Q: The target is large ribosomal subunit protein uL23 from the Microgenomates group: MNIGDVIIAPVITEKSMKDAGRGRYTFKVANGANKPLIKQAIESKFKVKVLKIMVSLIKGKTERRGIKREEFVKTAWKKATVQLAKDQKIALFDVGGQEEKK

The starting nanobody, numbered sequentially, is: QVQLVESGGGVVQAGGSLRLSCAASGSLDDLKIVAWYRQAPGNVRRLVAAIQLAFDLTNYEDSVRGRFTISRDNAENTVSLQMNSLKPEDTAIYYCNVKDAVIRNGKEYQSWGQGTQVTVSS

Backbone model:
């Protein structure tokens, strides 16, 4: 797996925005990526130091199809939450309302 | 150090359109956030739209959502703001801003353009 393909997108929710204020950043990642690869990919992409990483497999929603009411599970996706060093922040989620001073 | 040059400002009737462009002297790599701000007379400079280049993730002020579109052109090393359905309250000096998406040791390096005037007549 190419390291450039590991990080798919930021996860932007009310919870993830609160976590970003606390130095924790959440991304959707390739299903085949493990913790070491995801850590390496984030550190390489953003030039940051990852102190902790948590990875979860998120099950897809169950959908019903046809008159048989069969359940179809949407594709699962992998979520990674990383804690950065305290002196590093990613501004992906905090781009509004700022005034430059200094 | 990135230098920014805005263009595309002018005078337009209400309901009209303008396209602002922000040309960068340095590379606009994926670690940059490019934004348009505006400042009406007697007011503070306020965010209008921003694009995070790593994912082309956009954000808009509520009053412009659906009317303005921010986009990048990698071949031209520019970011543009398409402004449709312009209203007199959109009258302001529009500034291009670039900053790093990663803030290190509390240091925020930003660059601002000189501004371009947009005037929307009734």
């Amino acid at each position: 797996m190419n390291i450039g393909d590991v990080i798919i997108a930021p996860v932007i929710t009310e919870k993830s925005m609160k976590d970003a204020g606390r130095g924790r950043y959440t991304f959707k990642v390739a299903n085949g990526a493990n913790k070491p690869l995801i850590k390496q990919a984030i550190e390489s992409k953003f030039k940051v130091k990852v102190l902790k990483i948590m990875v979860s497999l998120i099950k897809g929603k169950t959908e019903r199809r046809g008159i048989k009411r069969e359940e179809f599970v949407k594709t699962a996706w992998k979520k990674a939450t990383v804690q950065l060093a305290k002196d590093q922040k990613i501004a992906l989620f905090d781009v509004g309302g700022q005034e430059e001073k200094k | 150090q990135v230098q920014l040059v805005e263009s595309g400002g002018g005078v337009v009737q209400a309901g009209g359109s303008l396209r602002l462009s922000c040309a960068a002297s340095g590379s606009l790599d994926d670690l940059k956030i490019v934004a348009w701000y505006r400042q009406a007379p007697g007011n503070v400079r306020r965010l209008v739209a921003a694009i995070q280049l790593a994912f082309d993730l956009t954000n808009y002020e509520d009053s412009v959502r659906g009317r303005f579109t921010i986009s990048r052109d990698n071949a031209e090393n520019t970011v543009s703001l398409q402004m449709n359905s312009l209203k007199p309250e959109d009258t302001a000096i529009y500034y291009c801003n670039v900053k790093d998406a990663v803030i290190r040791n509390g240091k925020e390096y930003q660059s601002w353009g000189q501004g371009t005037q947009v005037t929307v007549s009734s």

A: The structures and outcomes here are predicted by a model, so they are plausible estimates rather than measurements.

Q: The first step is L31F/L57R. In the binder, Leu31 of CDR1 rests on the target's Phe46, and Leu57 of CDR2 on its Ile12. What happens?

A: The variant is expected to be a weaker binder. Phe31 spreads over the target's Lys45, Phe46 and Lys47, while Arg57 keeps Ile12 and forms a salt bridge with Glu99. These added contacts don't explain the decline, and the edits are dropped.

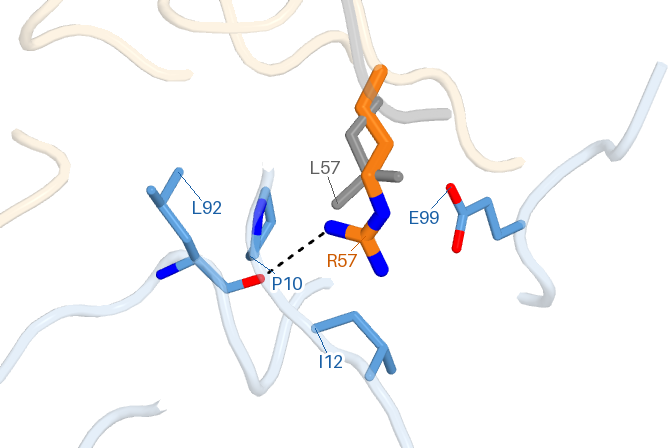
L57R near the target's Ile12 and Glu99, with the old side chain gray, the new one orange and target residues blue. Only one of the repeated predictions is pictured each time, with dashes for its possible hydrogen bonds; the description keeps to bonds found in a majority of the models.

Q: What about I33N/A101L/R104I? Ile33 in CDR1 touches the target's Ala91. In CDR3, Ala101 pairs backbones with Ala91, and Arg104 hydrogen-bonds to the target's backbone at Phe46 and Lys47.

A: This is predicted to improve binding and becomes the parent sequence. Leu101 keeps the backbone bond and adds packing against the target's Phe46, Ile90 and Ala91. Asn33 bonds to the backbone of Asp94, and Ile104 lies against Gln88. Leucine plausibly fills a hydrophobic space that alanine leaves open, though the three edits can't be separated.

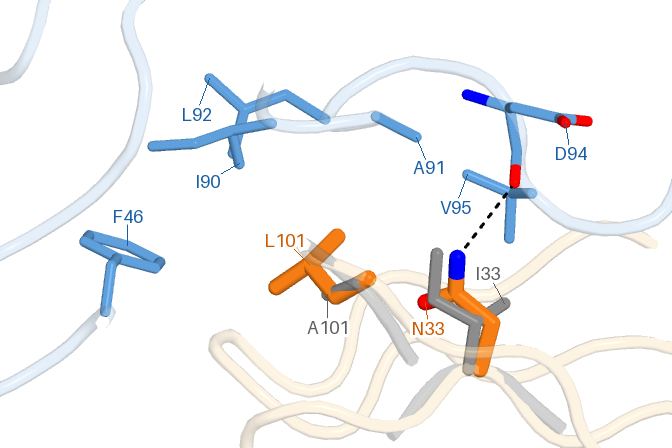
A101L and I33N with the target's Phe46, Ile90, Ala91 and Asp94.

Q: How does L101F/I104A fare, replacing that leucine and the isoleucine on the target's Gln88?

A: It is predicted to destabilize the complex greatly. Phe101 retains the target's Phe46 and Ile90 but no longer packs against Ala91, and Ala104 only grazes Asp87 and Gln88. The ring may fit poorly, or alanine may leave the loop undersupported.

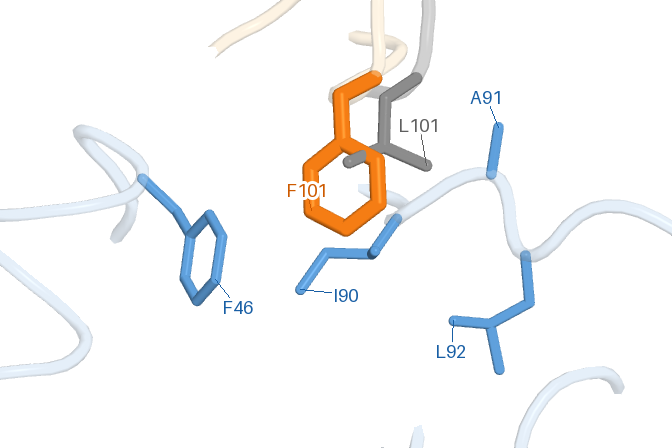
L101F among the target's Phe46, Ile90, Ala91 and Leu92.

Q: L101N/N105L changes the same leucine and CDR3's Asn105, which lies against the target's Asp87 and pairs backbones with it. What follows?

A: A much weaker binder is expected. Leu105 preserves both interactions, whereas Asn101 keeps only its backbone bond. A polar amide probably cannot replace leucine against the target's nonpolar Phe46 and Ile90.

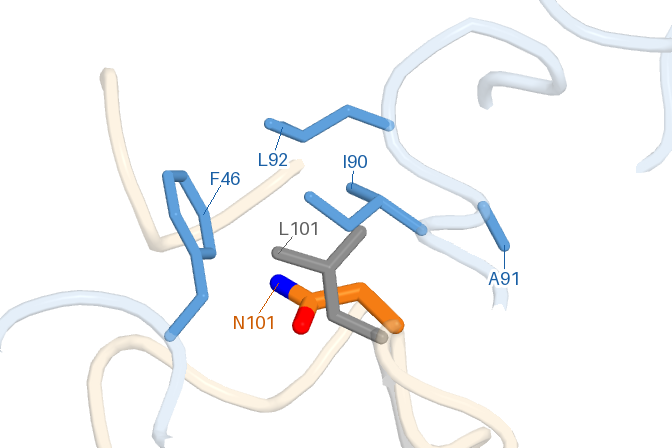
L101N beside the target's Phe46, Ile90 and Ala91.

Q: And L57M/N59H in CDR2? Leu57 now just brushes the target's Pro10, Ile12, Leu92 and Val95, while Asn59 touches Val95 and bonds to its backbone.

A: Predicted binding is about unchanged, so the parent sequence stays. Met57 settles on the target's Pro10, and His59 contacts Val95 and Gly96 without the hydrogen bond. The gains and the loss may cancel.

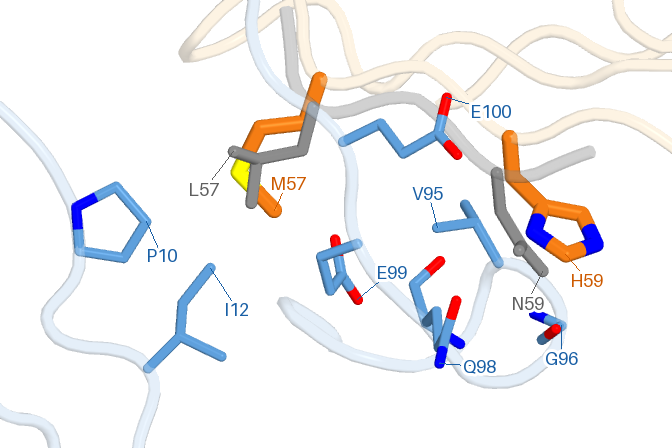
L57M and N59H near the target's Pro10, Ile12, Val95 and Gly96.

Q: L101R/I103V/N105G alters three CDR3 residues that pair with the target's backbone at Ala91, Lys89 and Asp87, respectively. What is the result?

A: It is predicted to impair binding severely. No reliable bound arrangement emerges, so new contacts can't be described. A charge in leucine's hydrophobic site is a plausible cause, and glycine may also loosen the loop.

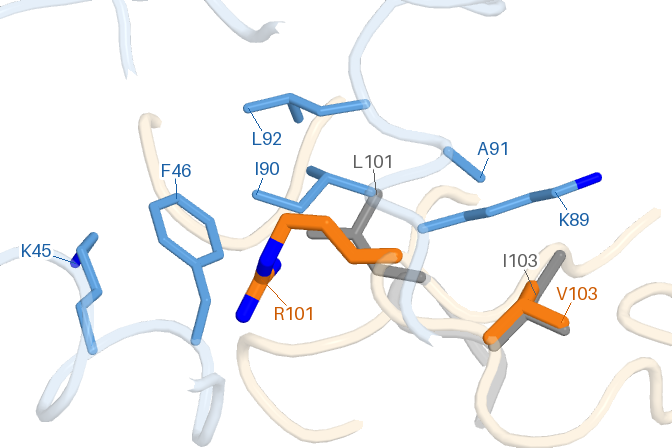
L101R and I103V with the target's Phe46, Lys89, Ile90 and Ala91.

Q: In L53F/E108R, neither Leu53 of CDR2 nor Glu108 of CDR3 has a consistent contact with the target. Does the change matter?

A: It is predicted to stabilize the complex, and both edits join the parent sequence. Arg108 forms a salt bridge with the target's Asp94, while Phe53 makes no lasting contact. Swapping a negative charge for a positive one near an aspartate is the likelier explanation, but an indirect effect of Phe53 remains possible.

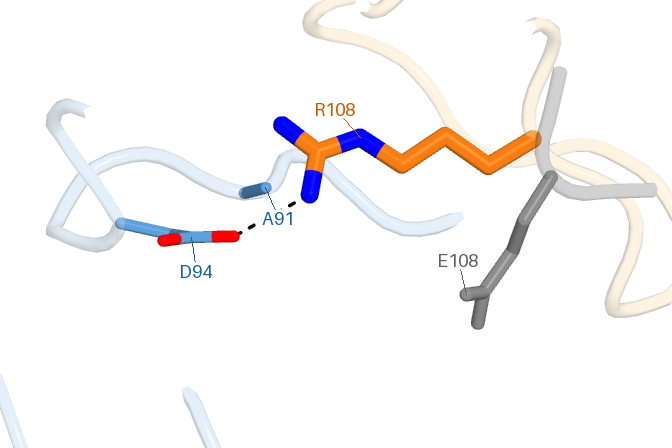
E108R near the target's Ala91 and Asp94.

Q: Next is N33W/I104H. Asn33 bonds to the target's backbone at Asp94, and Ile104 rests on its Gln88. What comes of it?

A: This is expected to be a stronger binder and becomes the parent sequence. Trp33 hydrogen-bonds to the target's backbone at Ala91 and covers Phe93, Asp94 and Val95; His104 stays on Gln88. The binder shifts, bringing its framework Leu47 onto the target's Val95 and breaking Arg108's salt bridge. Tryptophan probably helps by combining a broad ring with a hydrogen-bond donor, although histidine may contribute.

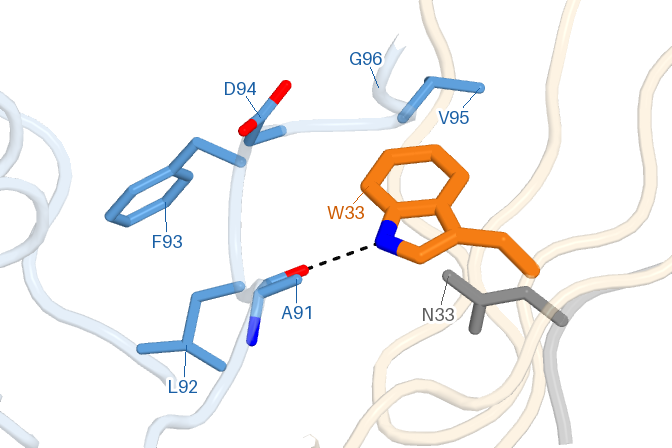
N33W against the target's Ala91, Phe93, Asp94 and Val95.

Q: What does L31D/F55L/R108H do? Leu31 touches the target's Phe46, and Arg108 now bonds to its backbone at Asp94 and Val95. Phe55 of CDR2 nestles among the target's Ile7, Ala9, Pro10, Phe27, Lys45, Phe46 and Leu92.

A: A far weaker binder is expected, and the model finds no convincing placement for it. Leucine may underfill Phe55's largely hydrophobic pocket, aspartate suits a phenyl neighbor poorly, and histidine lacks arginine's reach. Any of these could be responsible.

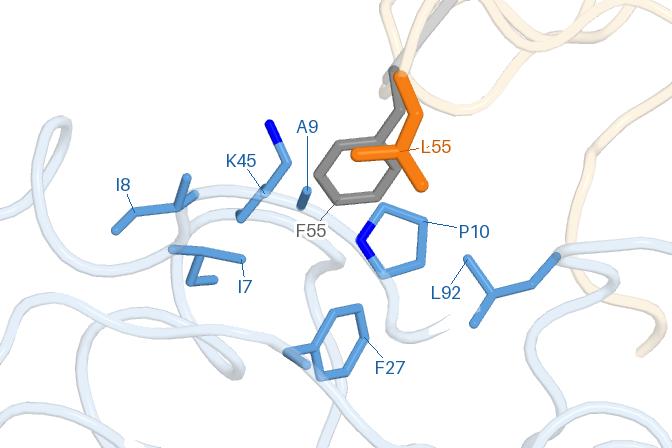
F55L, laid onto the parent sequence's pose, among the target's Ile7, Ala9, Pro10, Phe27 and Leu92.

Q: Consider L57F/K99H/I103W. Leu57 now sits on the target's Pro10 and Phe93, Lys99 of CDR3 skims its Val95 to Gly97, and Ile103 pairs backbones with its Lys89.

A: The combination is predicted to destabilize the complex sharply. Phe57 trades the target's Pro10 for Ile12, and His99 hardly reaches Val95. Trp103 keeps the backbone bond and adds packing against Lys89, Ala91 and Gly97. The contacts give no clear reason for so large a decline.

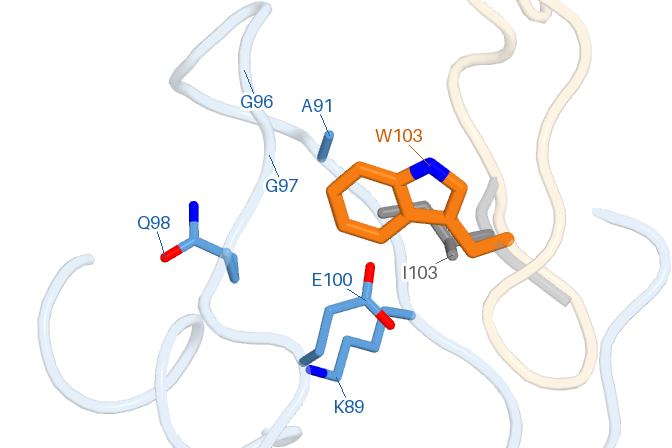
I103W with the target's Lys89, Ala91 and Gly97.

Q: K99L/L101F replaces that lightly engaged lysine and the leucine on the target's Phe46, Ile90 and Ala91. How does it compare?

A: It is predicted to impair binding greatly. Leu99 scarcely meets the target, and Phe101 packs against the target's Phe46 and Leu92, leaving Ile90 and Ala91. The binder's Trp33 also loses the target's Phe93 and Asp94. Phe101 has now fared badly with two different partners, suggesting the ring doesn't fit.

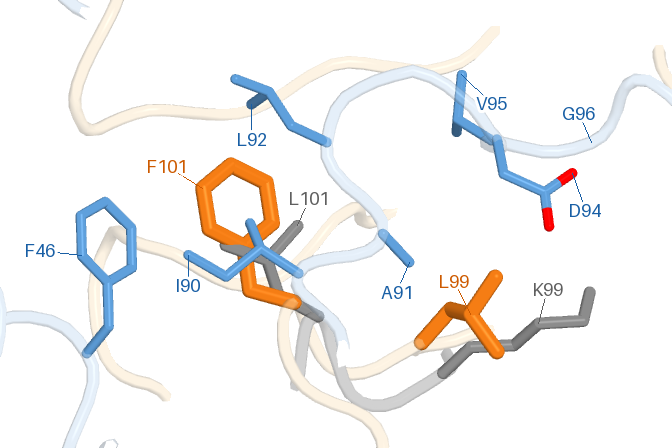
L101F and K99L near the target's Phe46, Ile90, Leu92 and Asp94.

Q: What about L31P/I103V, at the leucine on the target's Phe46 and the isoleucine paired with its Lys89?

A: The expectation is a weaker binder. Both interactions survive, so the contacts don't account for it. Proline might constrain CDR1 unfavorably, or valine might support CDR3 less well.

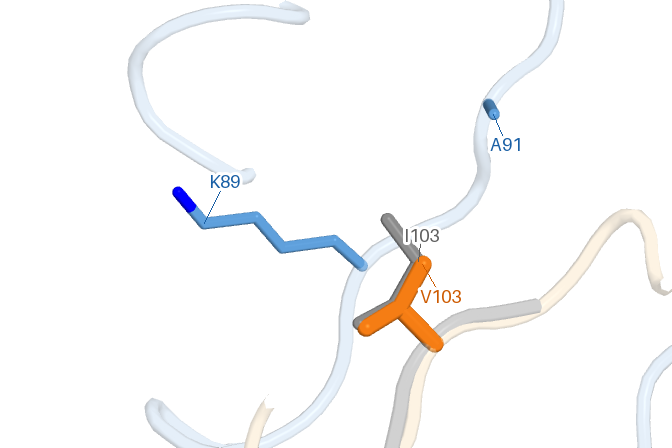
I103V beside the target's Lys89 and Ala91.

Q: L31A/L101I/G106R changes both leucines that touch the target's Phe46, plus CDR3's Gly106, which brushes its Asp87. What is predicted?

A: The edits are predicted to destabilize the complex considerably. Neither Ala31 nor Ile101 packs against the target's Phe46, though Ile101 retains Ile90 and Ala91. Arg106 finds no steady partner. Reduced cover of Phe46 may be the cost, with isoleucine branching too near the backbone to mimic leucine.

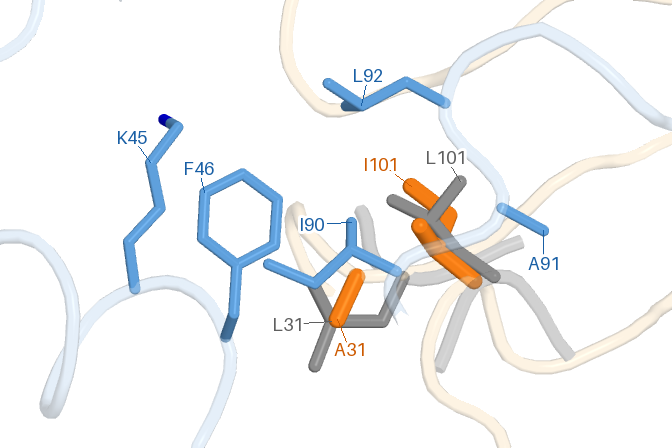
L101I and L31A around the target's Lys45, Phe46 and Ile90.

Q: And W33I/H104R/N105G? Trp33 covers the target's Phe93 to Val95, His104 touches its Gln88, and Asn105 holds its Asp87.

A: This step is predicted to impair binding. Ile33 makes only glancing contacts and cannot supply tryptophan's hydrogen bond. Arg104 regains its bonds to the target's backbone at Phe46 and Lys47, while Gly105 keeps only the backbone pairing with Asp87. The lost packing at 33 and 105 probably outweighs the restored bonds.

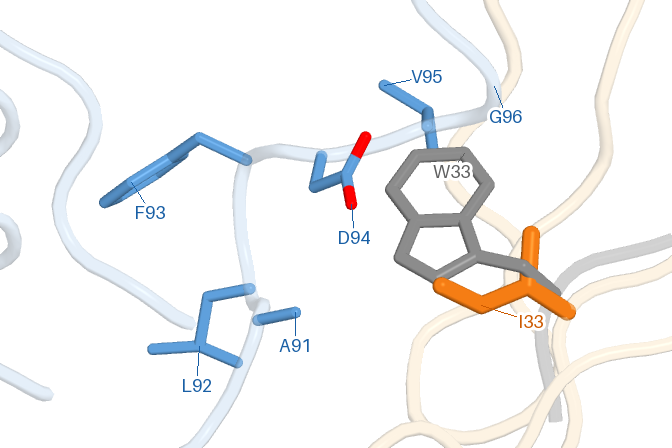
W33I with the target's Ala91, Phe93, Asp94 and Val95.

Q: L31R/I103F again replaces the CDR1 leucine on the target's Phe46 and the isoleucine paired with its Lys89. How does it fare?

A: Predicted binding stays about level, and the parent sequence is kept. Arg31 lies along the target's Lys45, Phe46 and Lys47, and the binder's Asp30 gains a salt bridge with Lys45. Phe103 preserves the backbone bond. Arginine's long hydrocarbon stem may stand in for leucine.

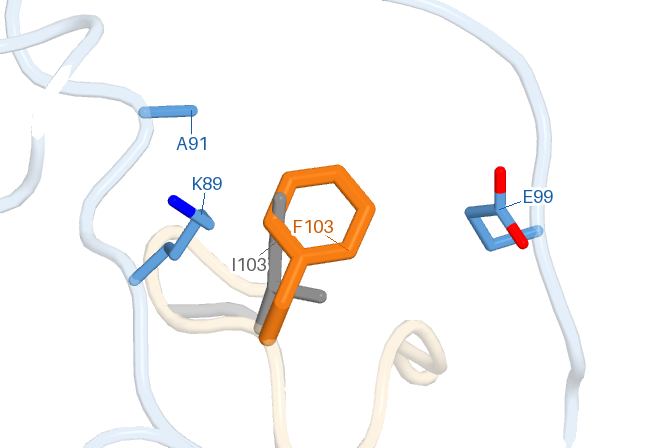
I103F near the target's Lys89, Ala91 and Glu99.

Q: What happens with F55Y/L101V/N105S? Phe55 fills the pocket by the target's Phe27, Leu101 packs against its Phe46, Ile90 and Ala91, and Asn105 lies on its Asp87.

A: This is expected to be a much weaker binder. Of the target's pocket residues, Tyr55 keeps only Ala9 and Pro10. Val101 packs against Phe46 and Leu92, giving up Ile90 and Ala91, and Ser105 adds a hydrogen bond to Asp87. The pocket may have no room for a hydroxyl, and valine may be too short.

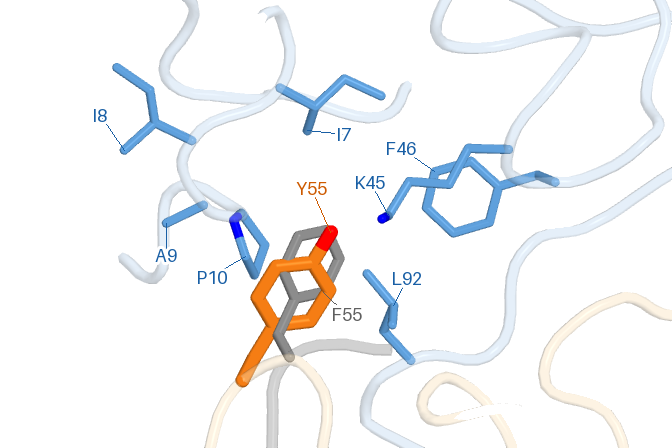
F55Y with the target's Ile7, Ala9, Pro10, Phe46 and Leu92.

Q: Which design is best overall?

A: The parent sequence from step eight, carrying I33W/L53F/A101L/R104H/E108R, is expected to be a far stronger binder than the start, and its interface is modelled with confidence: QVQLVESGGGVVQAGGSLRLSCAASGSLDDLKWVAWYRQAPGNVRRLVAAIQFAFDLTNYEDSVRGRFTISRDNAENTVSLQMNSLKPEDTAIYYCNVKDLVIHNGKRYQSWGQGTQVTVSS

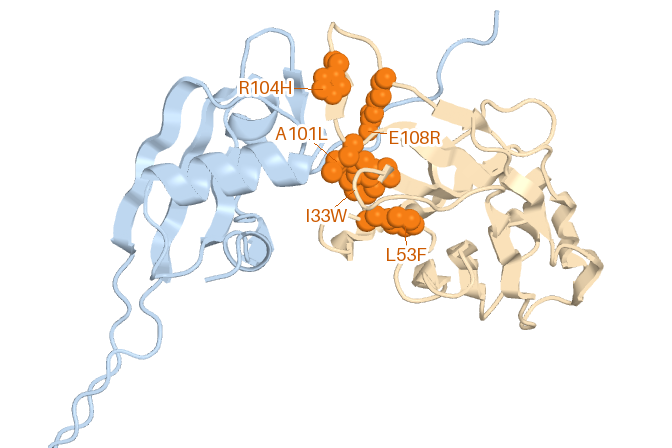
The whole final complex, with the target pale blue, the binder pale orange and side chains that differ from the start as orange spheres.

Q: What does this target want from a binder?

A: The predictions favor closely fitted hydrophobic side chains beside a run of backbone hydrogen bonds. The binder's Phe55 fills the pocket around the target's Pro10, Phe27, Phe46 and Leu92, and its Leu101 meets Phe46, Ile90 and Ala91. Binder positions 101, 103 and 105 pair with the target's backbone at Ala91, Lys89 and Asp87.

They also favor tryptophan at 33, covering the target's Phe93 to Val95, and arginine at 108, reaching toward Asp94. Position 31 seems to suit leucine or arginine against the target's Phe46.

Avoid replacing the binder's Phe55 or Leu101: every variant that does so is predicted to bind much more weakly, even with similar side chains. Extra contacts alone are no guarantee of improvement. Since every step combines edits, each preference remains an inference.